User: What chemical problem does this site on the PH domain-containing protein from Archelosauria pose for a nanobody?

Advisor: The site joins a helix bearing greasy side chains to a strand with polar and charged groups. A binder has to cover the greasy surface without burying polar atoms that then lack partners. All the structures and binding changes here come from computation, not measurement.

User: Here is the target: MDEVVVKQGLLYLQQQQTFGKKWRKFWAVLYRESACSCAHLELFEGSGPPTSEKPKKAESGKKLIKLSNCVHVAEANGDTSSPKETVPFILETTDKRYLLAAESTEVANWVLTLCDLAFAVRVAACSWWWWGVM

And the starting nanobody, our first reference: QVQLQESGGGLVQAGGSLRLSCAASGNSDDLYVLGWYRQAPGKEREFVAAITSRGNTLYADSVKGRFTISRDNAKNTVYLQMNSLKPEDTAVYYCASFSRPYWGQGTQVTVSS

The two are predicted to dock like this:
């Protein structure tokens, strides 16, 4: 088991429903790159970690975002509403834009950690700044 | 294209203070998260501090309580106030954009005992 968790906690994700958009609460687990997987963000629906790390139910309810596909972490539009006491932000990948929100006291840590992992992987081929253990 | 220009480095005695500045220009999306890394000779690059355009901050544990990052969005300028400096803070300090990986040329900070 070589996966390394660098941050976990609550995030909200705005999801399209049949008739509109809805903020859903997820337990987010952020992993750094390892021998067996690229850096990625797992989202488990609900308010806390699954009772078992890999039950079939938790696997079927999780979302996976590969940070190797991330192209941008951006400020959400100033008019974007989000759950009370959260700050919205955008995680953009080659396939999709995710509108996320984090508790206001945690948003800087989430955004910075996501950027570190996402751009360290992308920049490693072009920049020696991300070499070694950071 | 993002350009980042650091200034304010120099020689200071242990216990002293310095204030670094970083003038940034570029697309506003590329300036969302700005901050500082540092690198001492023969050592790996170390995260120091970051700030979002909304003022949310993060500090490395090694500088928390001694360094303060701030930002003037009207001027696109980021500041690092460094207090209670120690010899181990000696490094080249680089301003960086974290939203897309751009960095400046660096400014030397030397803390003598």
């Amino acid at each position: 088991m070589d996966e390394v968790v660098v941050k976990q906690g609550l995030l909200y994700l705005q999801q399209q429903q049949t008739f509109g958009k809805k903020w859903r609460k997820f337990w987010a687990v952020l992993y750094r790159e390892s021998a067996c997987s690229c850096a990625h963000l797992e989202l488990f629906e609900g308010s806390g970690p699954p009772t078992s790390e890999k039950p079939k139910k938790a696997e079927s309810g999780k979302k996976l975002i590969k940070l190797s596909n991330c192209v941008h972490v951006a400020e959400a539009n100033g008019d974007t509403s989000s759950p009370k006491e959260t700050v919205p932000f955008i995680l953009e990948t080659t396939d999709k834009r995710y509108l996320l929100a984090a508790e206001s006291t945690e948003v800087a840590n989430w955004v910075l950690t996501l950027c570190d992992l996402a751009f360290a992987v992308r920049v490693a081929a072009c920049s020696w700044w991300w070499w070694g253990v950071m | 294209q993002v350009q980042l220009q650091e200034s304010g480095g120099g020689l200071v005695q242990a216990g002293g203070s310095l204030r670094l500045s970083c003038a940034a220009s570029g697309n506003s999306d590329d300036l969302y998260v700005l901050g500082w890394y540092r690198q001492a000779p023969g050592k790996e690059r170390e995260f120091v501090a970051a700030i979002t355009s909304r003022g949310n901050t993060l500090y490395a544990d090694s500088v928390k309580g001694r360094f303060t990052i701030s930002r003037d969005n009207a001027k696109n300028t980021v500041y690092l106030q460094m207090n209670s400096l120690k010899p181990e803070d000696t490094a080249v300090y680089y301003c960086a954009s974290f939203s897309r990986p751009y960095w400046g040329q660096g400014t030397q900070v030397t803390v003598s005992s």

Numbering is sequential along each chain, and every swap is in the nanobody. What happens with tyrosine 32 to tryptophan, phenylalanine 98 to leucine and proline 101 to glycine?

Advisor: This mutant is predicted to strengthen binding and becomes the reference. In CDR1, Trp32 keeps tyrosine's contacts with the target's Ala74, Glu75 and Val111 and adds Val73 and Phe89, plausibly because its larger ring spans strand and helix better. In CDR3, Leu98 keeps the target's Cys115 but loses Leu112, while Gly101 only grazes Phe119, where proline rested, and Trp128. The pose also shifts, so no single swap earns the credit.

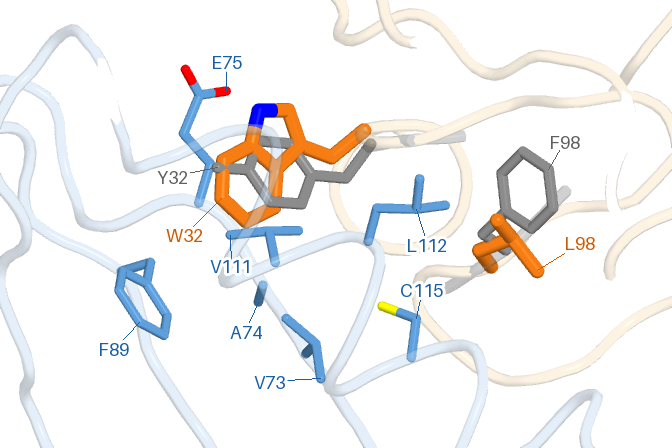
Tyrosine 32 to tryptophan and phenylalanine 98 to leucine near the target's Phe89, Val111 and Cys115, with old side chains gray, new ones orange and target residues blue. Here and below, any dashes link polar atoms that lie close in one sampled model; the text goes by what most predictions agree on, which may be fewer bonds.

User: What about aspartate 30 to serine, in CDR1?

Advisor: It is predicted to weaken binding. Asp30 hydrogen-bonds to the target's His72, whereas the mutant has no reliable placement. Serine, shorter and uncharged, may be a poorer partner for the histidine.

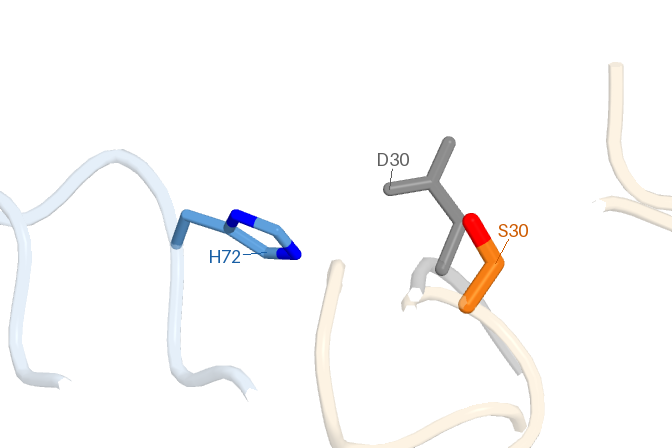
Aspartate 30 to serine beside the target's His72.

User: And arginine 54 to lysine, in CDR2?

Advisor: Predicted binding is essentially unchanged, so the reference stays. Both side chains form a salt bridge with the target's Glu75, suggesting that either positive group serves.

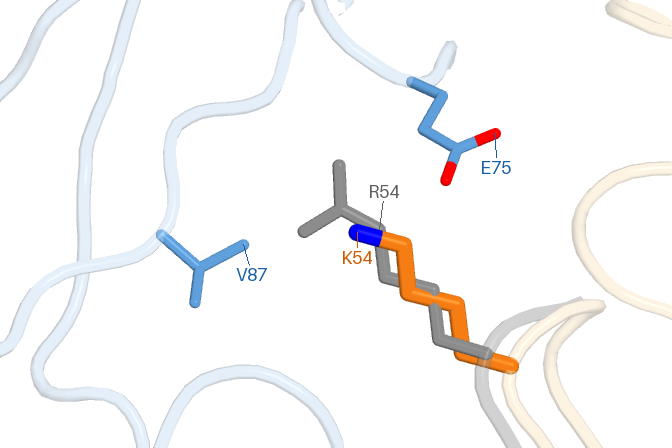
Arginine 54 to lysine near the target's Glu75 and Val87.

User: How does tryptophan 32 to arginine fare?

Advisor: It is far less likely to bind, by the model. Tryptophan lies against the target's Val73, Ala74, Glu75, Phe89 and Val111; with arginine, no dependable pose emerges. Despite the nearby glutamate, this mostly nonpolar patch probably suits a broad ring better than a flexible, charged chain.

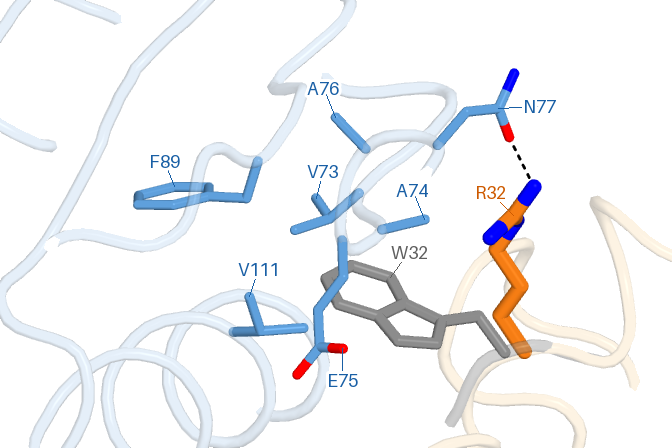
Tryptophan 32 to arginine among the target's Val73, Glu75, Phe89 and Val111.

User: Take serine 53 to tyrosine, leucine 58 to methionine and serine 99 to phenylalanine.

Advisor: Together they are predicted to impair binding. The nanobody sits differently: Tyr53 meets the target's Met1 instead of brushing Glu75, and Met58 leaves Asn109 and Leu112 for Trp130 and Trp131. Phe99 contacts the target's Leu112 and Trp130, giving up Ser99's hydrogen bonds to the Val73 backbone. The new greasy contacts apparently fail to replace that grip on the strand.

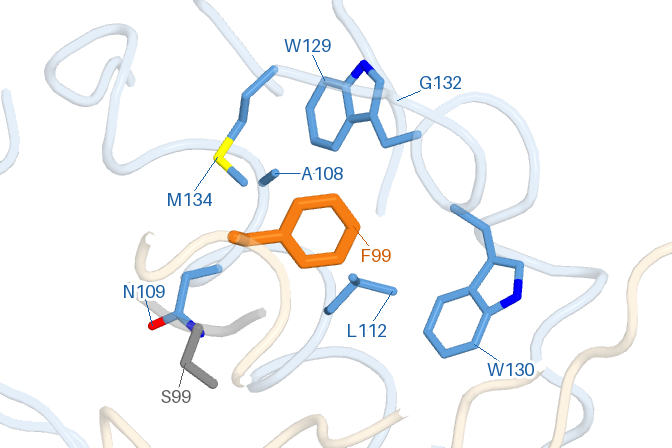
Serine 99 to phenylalanine near the target's Leu112 and Trp130, with the old binder laid onto the new pose.

User: What of tryptophan 32 to valine, arginine 54 to asparagine and tyrosine 102 to histidine?

Advisor: Predicted binding weakens sharply, and the model cannot settle on a pose. Valine probably covers much less of the patch around the target's Phe89, and neutral asparagine cannot keep the salt bridge to Glu75. The nanobody's Tyr102 has no lasting contact to lose, but the effects cannot be separated.

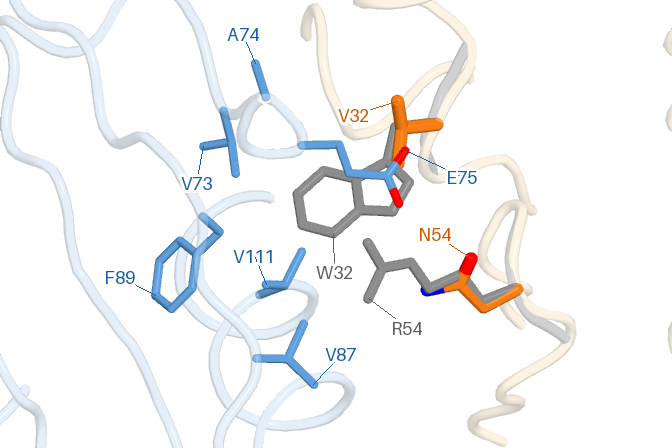
Tryptophan 32 to valine and arginine 54 to asparagine near the target's Glu75 and Phe89, with the mutant laid onto the earlier pose.

User: Next is aspartate 29 to serine, alanine 50 to glycine and serine 53 to glycine.

Advisor: This mutant is more likely to bind, by the model, and takes over as the reference. Position 29 keeps its hydrogen bond to the target's His72, which uses the nanobody's backbone and so needs no aspartate. In CDR2, position 50 still skims the target's Leu112, and position 53 loses its faint touch on Glu75. Meanwhile, the nanobody's Val33 gains contacts with Leu112 and Cys115. Smaller side chains may let the loops settle closer to the helix.

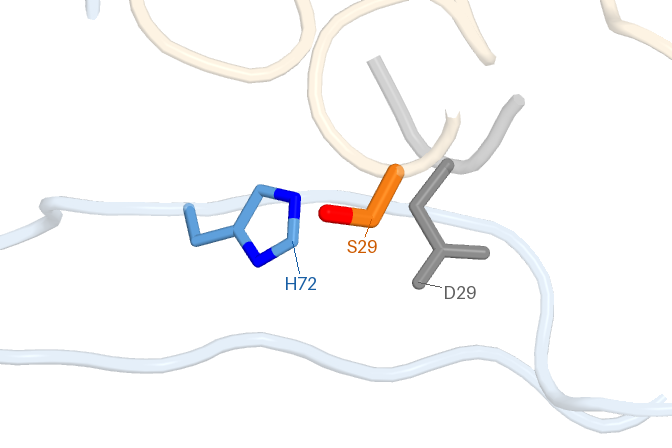
Aspartate 29 to serine beside the target's His72.

User: How about glycine 50 to glutamine, arginine 100 to lysine and tyrosine 102 to serine?

Advisor: The combination is predicted to impair binding severely, leaving no trustworthy pose. Glutamine may crowd the target's Leu112, and lysine may not reproduce how Arg100 rests on His72 and hydrogen-bonds to the Val71 backbone. Tyr102 again has no stable contact, and which swap matters most is unresolved.

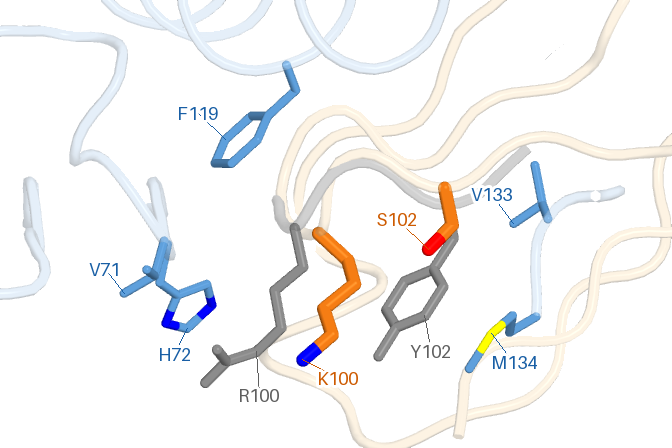
Arginine 100 to lysine and tyrosine 102 to serine near the target's Val71, His72 and Phe119, with the mutant laid onto the earlier pose.

User: And isoleucine 51 to methionine, threonine 52 to leucine and asparagine 56 to isoleucine, all in CDR2?

Advisor: They are predicted to improve binding, and all pass into the reference. Thr52 makes no persistent contact, whereas Leu52 nestles against the target's Val107, Ala108, Val111 and Leu112, a greasy helix face that should welcome it. Ile56 adds Val107 to the existing Ala108 contact, and position 51 stays at the fringe of Leu112.

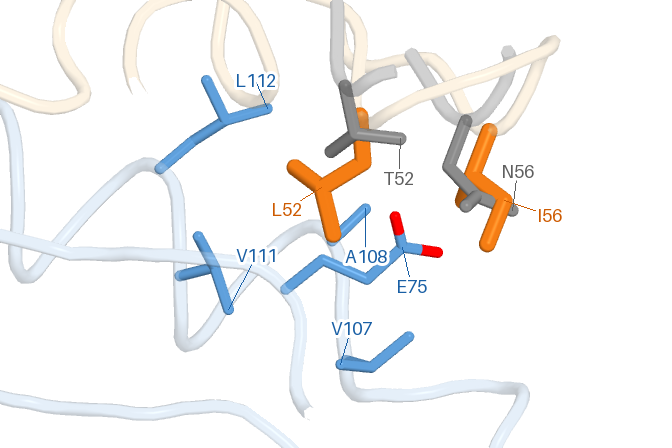
Threonine 52 to leucine and asparagine 56 to isoleucine by the target's Val107, Ala108, Val111 and Leu112.

User: What does leucine 52 to threonine do alone?

Advisor: It is predicted to weaken binding greatly. Of leucine's helix contacts, only a light touch on the target's Val111 survives. This isolates Leu52 as a major contributor, probably because threonine is too short and polar to cover that surface.

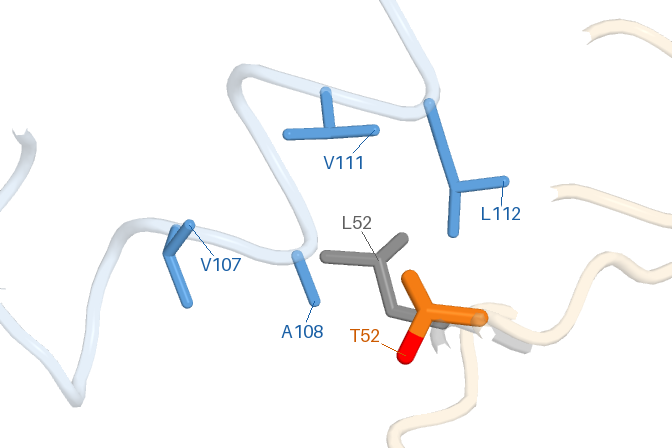
Leucine 52 to threonine facing the target's Val107, Ala108, Val111 and Leu112.

User: And leucine 52 to isoleucine?

Advisor: Predicted binding holds about level, and leucine stays. Isoleucine keeps the target's Ala108, Val111 and Leu112 but misses Val107. The nanobody also loses Asp30's hydrogen bond to His72 and Val33's contact with Leu112. Similar greasy bulk seems sufficient, though the contacts don't explain why those losses cost so little.

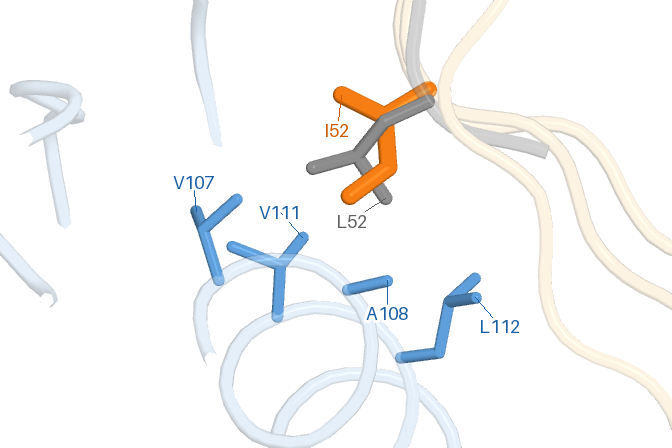
Leucine 52 to isoleucine by the target's Ala108, Val111 and Leu112.

User: What follows from tryptophan 32 to tyrosine, leucine 52 to threonine and isoleucine 56 to asparagine?

Advisor: The mutant is much less likely to bind, by the model, and has no convincing pose. The swaps shrink the ring beside the target's Phe89 and remove greasy bulk from Val107 and Ala108. Threonine 52 is costly even alone, so the others cannot be judged here.

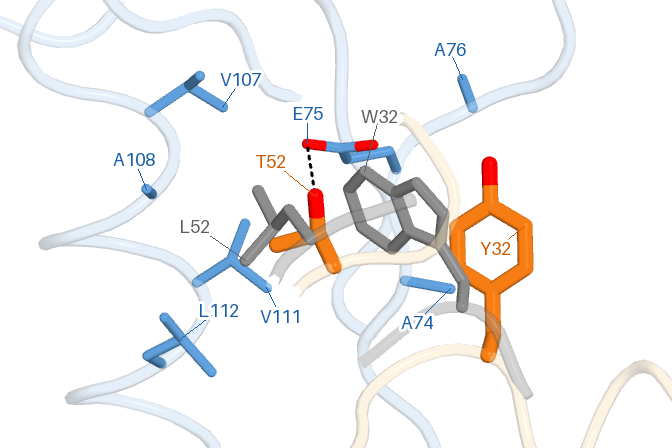
Tryptophan 32 to tyrosine and leucine 52 to threonine near the target's Glu75, Val111 and Leu112.

User: Then what about isoleucine 56 to asparagine by itself?

Advisor: That swap is predicted to strengthen binding, and it enters the reference. Asparagine touches the target's Val107 and Ala108 just as isoleucine does, while the nanobody's Leu52 loses Leu112. These contacts don't account for the gain; perhaps a polar side chain better suits the edge of the patch.

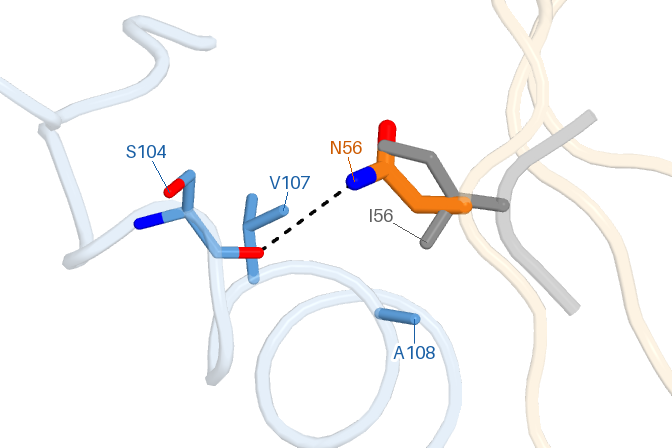
Isoleucine 56 to asparagine near the target's Ser104, Val107 and Ala108.

User: With Asn56 in place, how does leucine 52 to isoleucine do?

Advisor: It makes no appreciable difference to predicted binding, so the reference keeps leucine. Isoleucine holds the target's Val107 and Val111 and drops Ala108. Again, greasy bulk appears to matter more than exact branching.

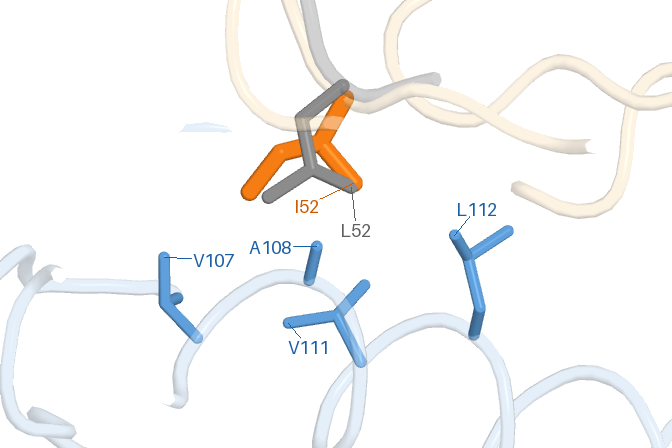
Leucine 52 to isoleucine against the target's Val107, Ala108 and Val111.

User: And tryptophan 32 to tyrosine, methionine 51 to isoleucine and leucine 52 to serine?

Advisor: These are predicted to impair binding heavily, and the placement becomes uncertain. Small, polar serine likely leaves the target's Val107, Ala108 and Val111 uncovered, as threonine largely does. Tyrosine may also lose Phe89, while Met51 has only a marginal touch on Leu112 to give up.

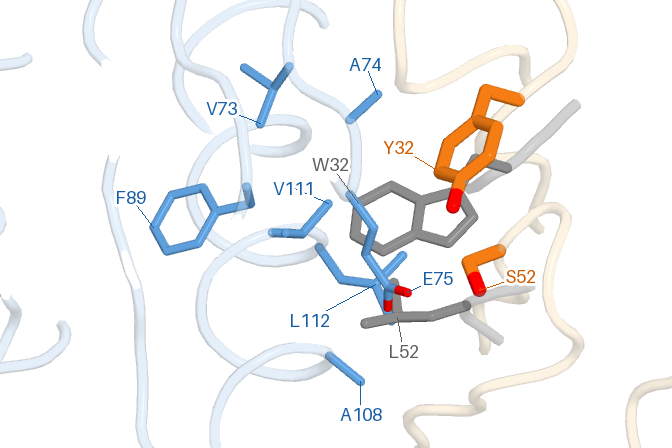
Tryptophan 32 to tyrosine and leucine 52 to serine near the target's Phe89, Ala108 and Val111.

User: Which design comes out best overall?

Advisor: The reference with Asn56 restored, which has a confident modelled interface and is predicted to bind far better than the start. It carries Ser29, Trp32, Gly50, Met51, Leu52, Gly53, Leu98 and Gly101.

Its sequence is: QVQLQESGGGLVQAGGSLRLSCAASGNSSDLWVLGWYRQAPGKEREFVAGMLGRGNTLYADSVKGRFTISRDNAKNTVYLQMNSLKPEDTAVYYCASLSRGYWGQGTQVTVSS

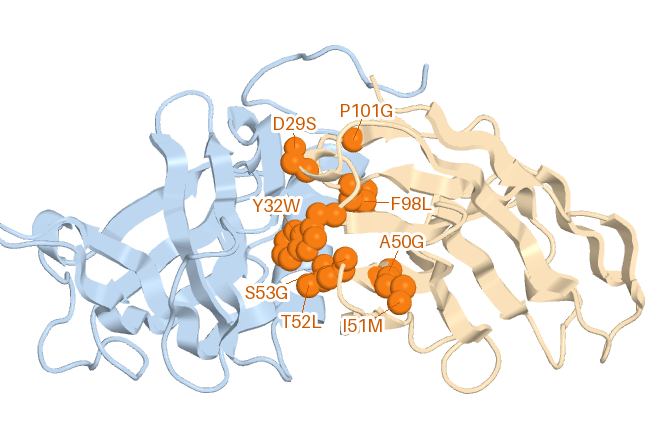
The final complex, with the target pale blue, the binder pale orange and side chains that differ from the start as orange spheres.

User: So what does this target want from a binder?

Advisor: The predictions favor nonpolar cover centered on the target's Val111: tryptophan at nanobody position 32, reaching Phe89, and leucine or isoleucine at 52, against the helix. The nanobody's Val33, Leu58 and Leu98 extend that cover over Leu112 and Cys115.

Polar contacts frame it. The nanobody's Asp30, Arg100 and position 29 backbone engage His72, Ser99 bonds to the Val73 backbone, and framework Tyr37 bonds to Asp116. Asparagine is favored over isoleucine at 56, and arginine and lysine do equally well at 54.

The predictions argue against arginine at 32, small polar residues at 52 and serine at 30. Bulk at 50, 53 or 99 also looks unfavorable, though that evidence comes only from combined swaps.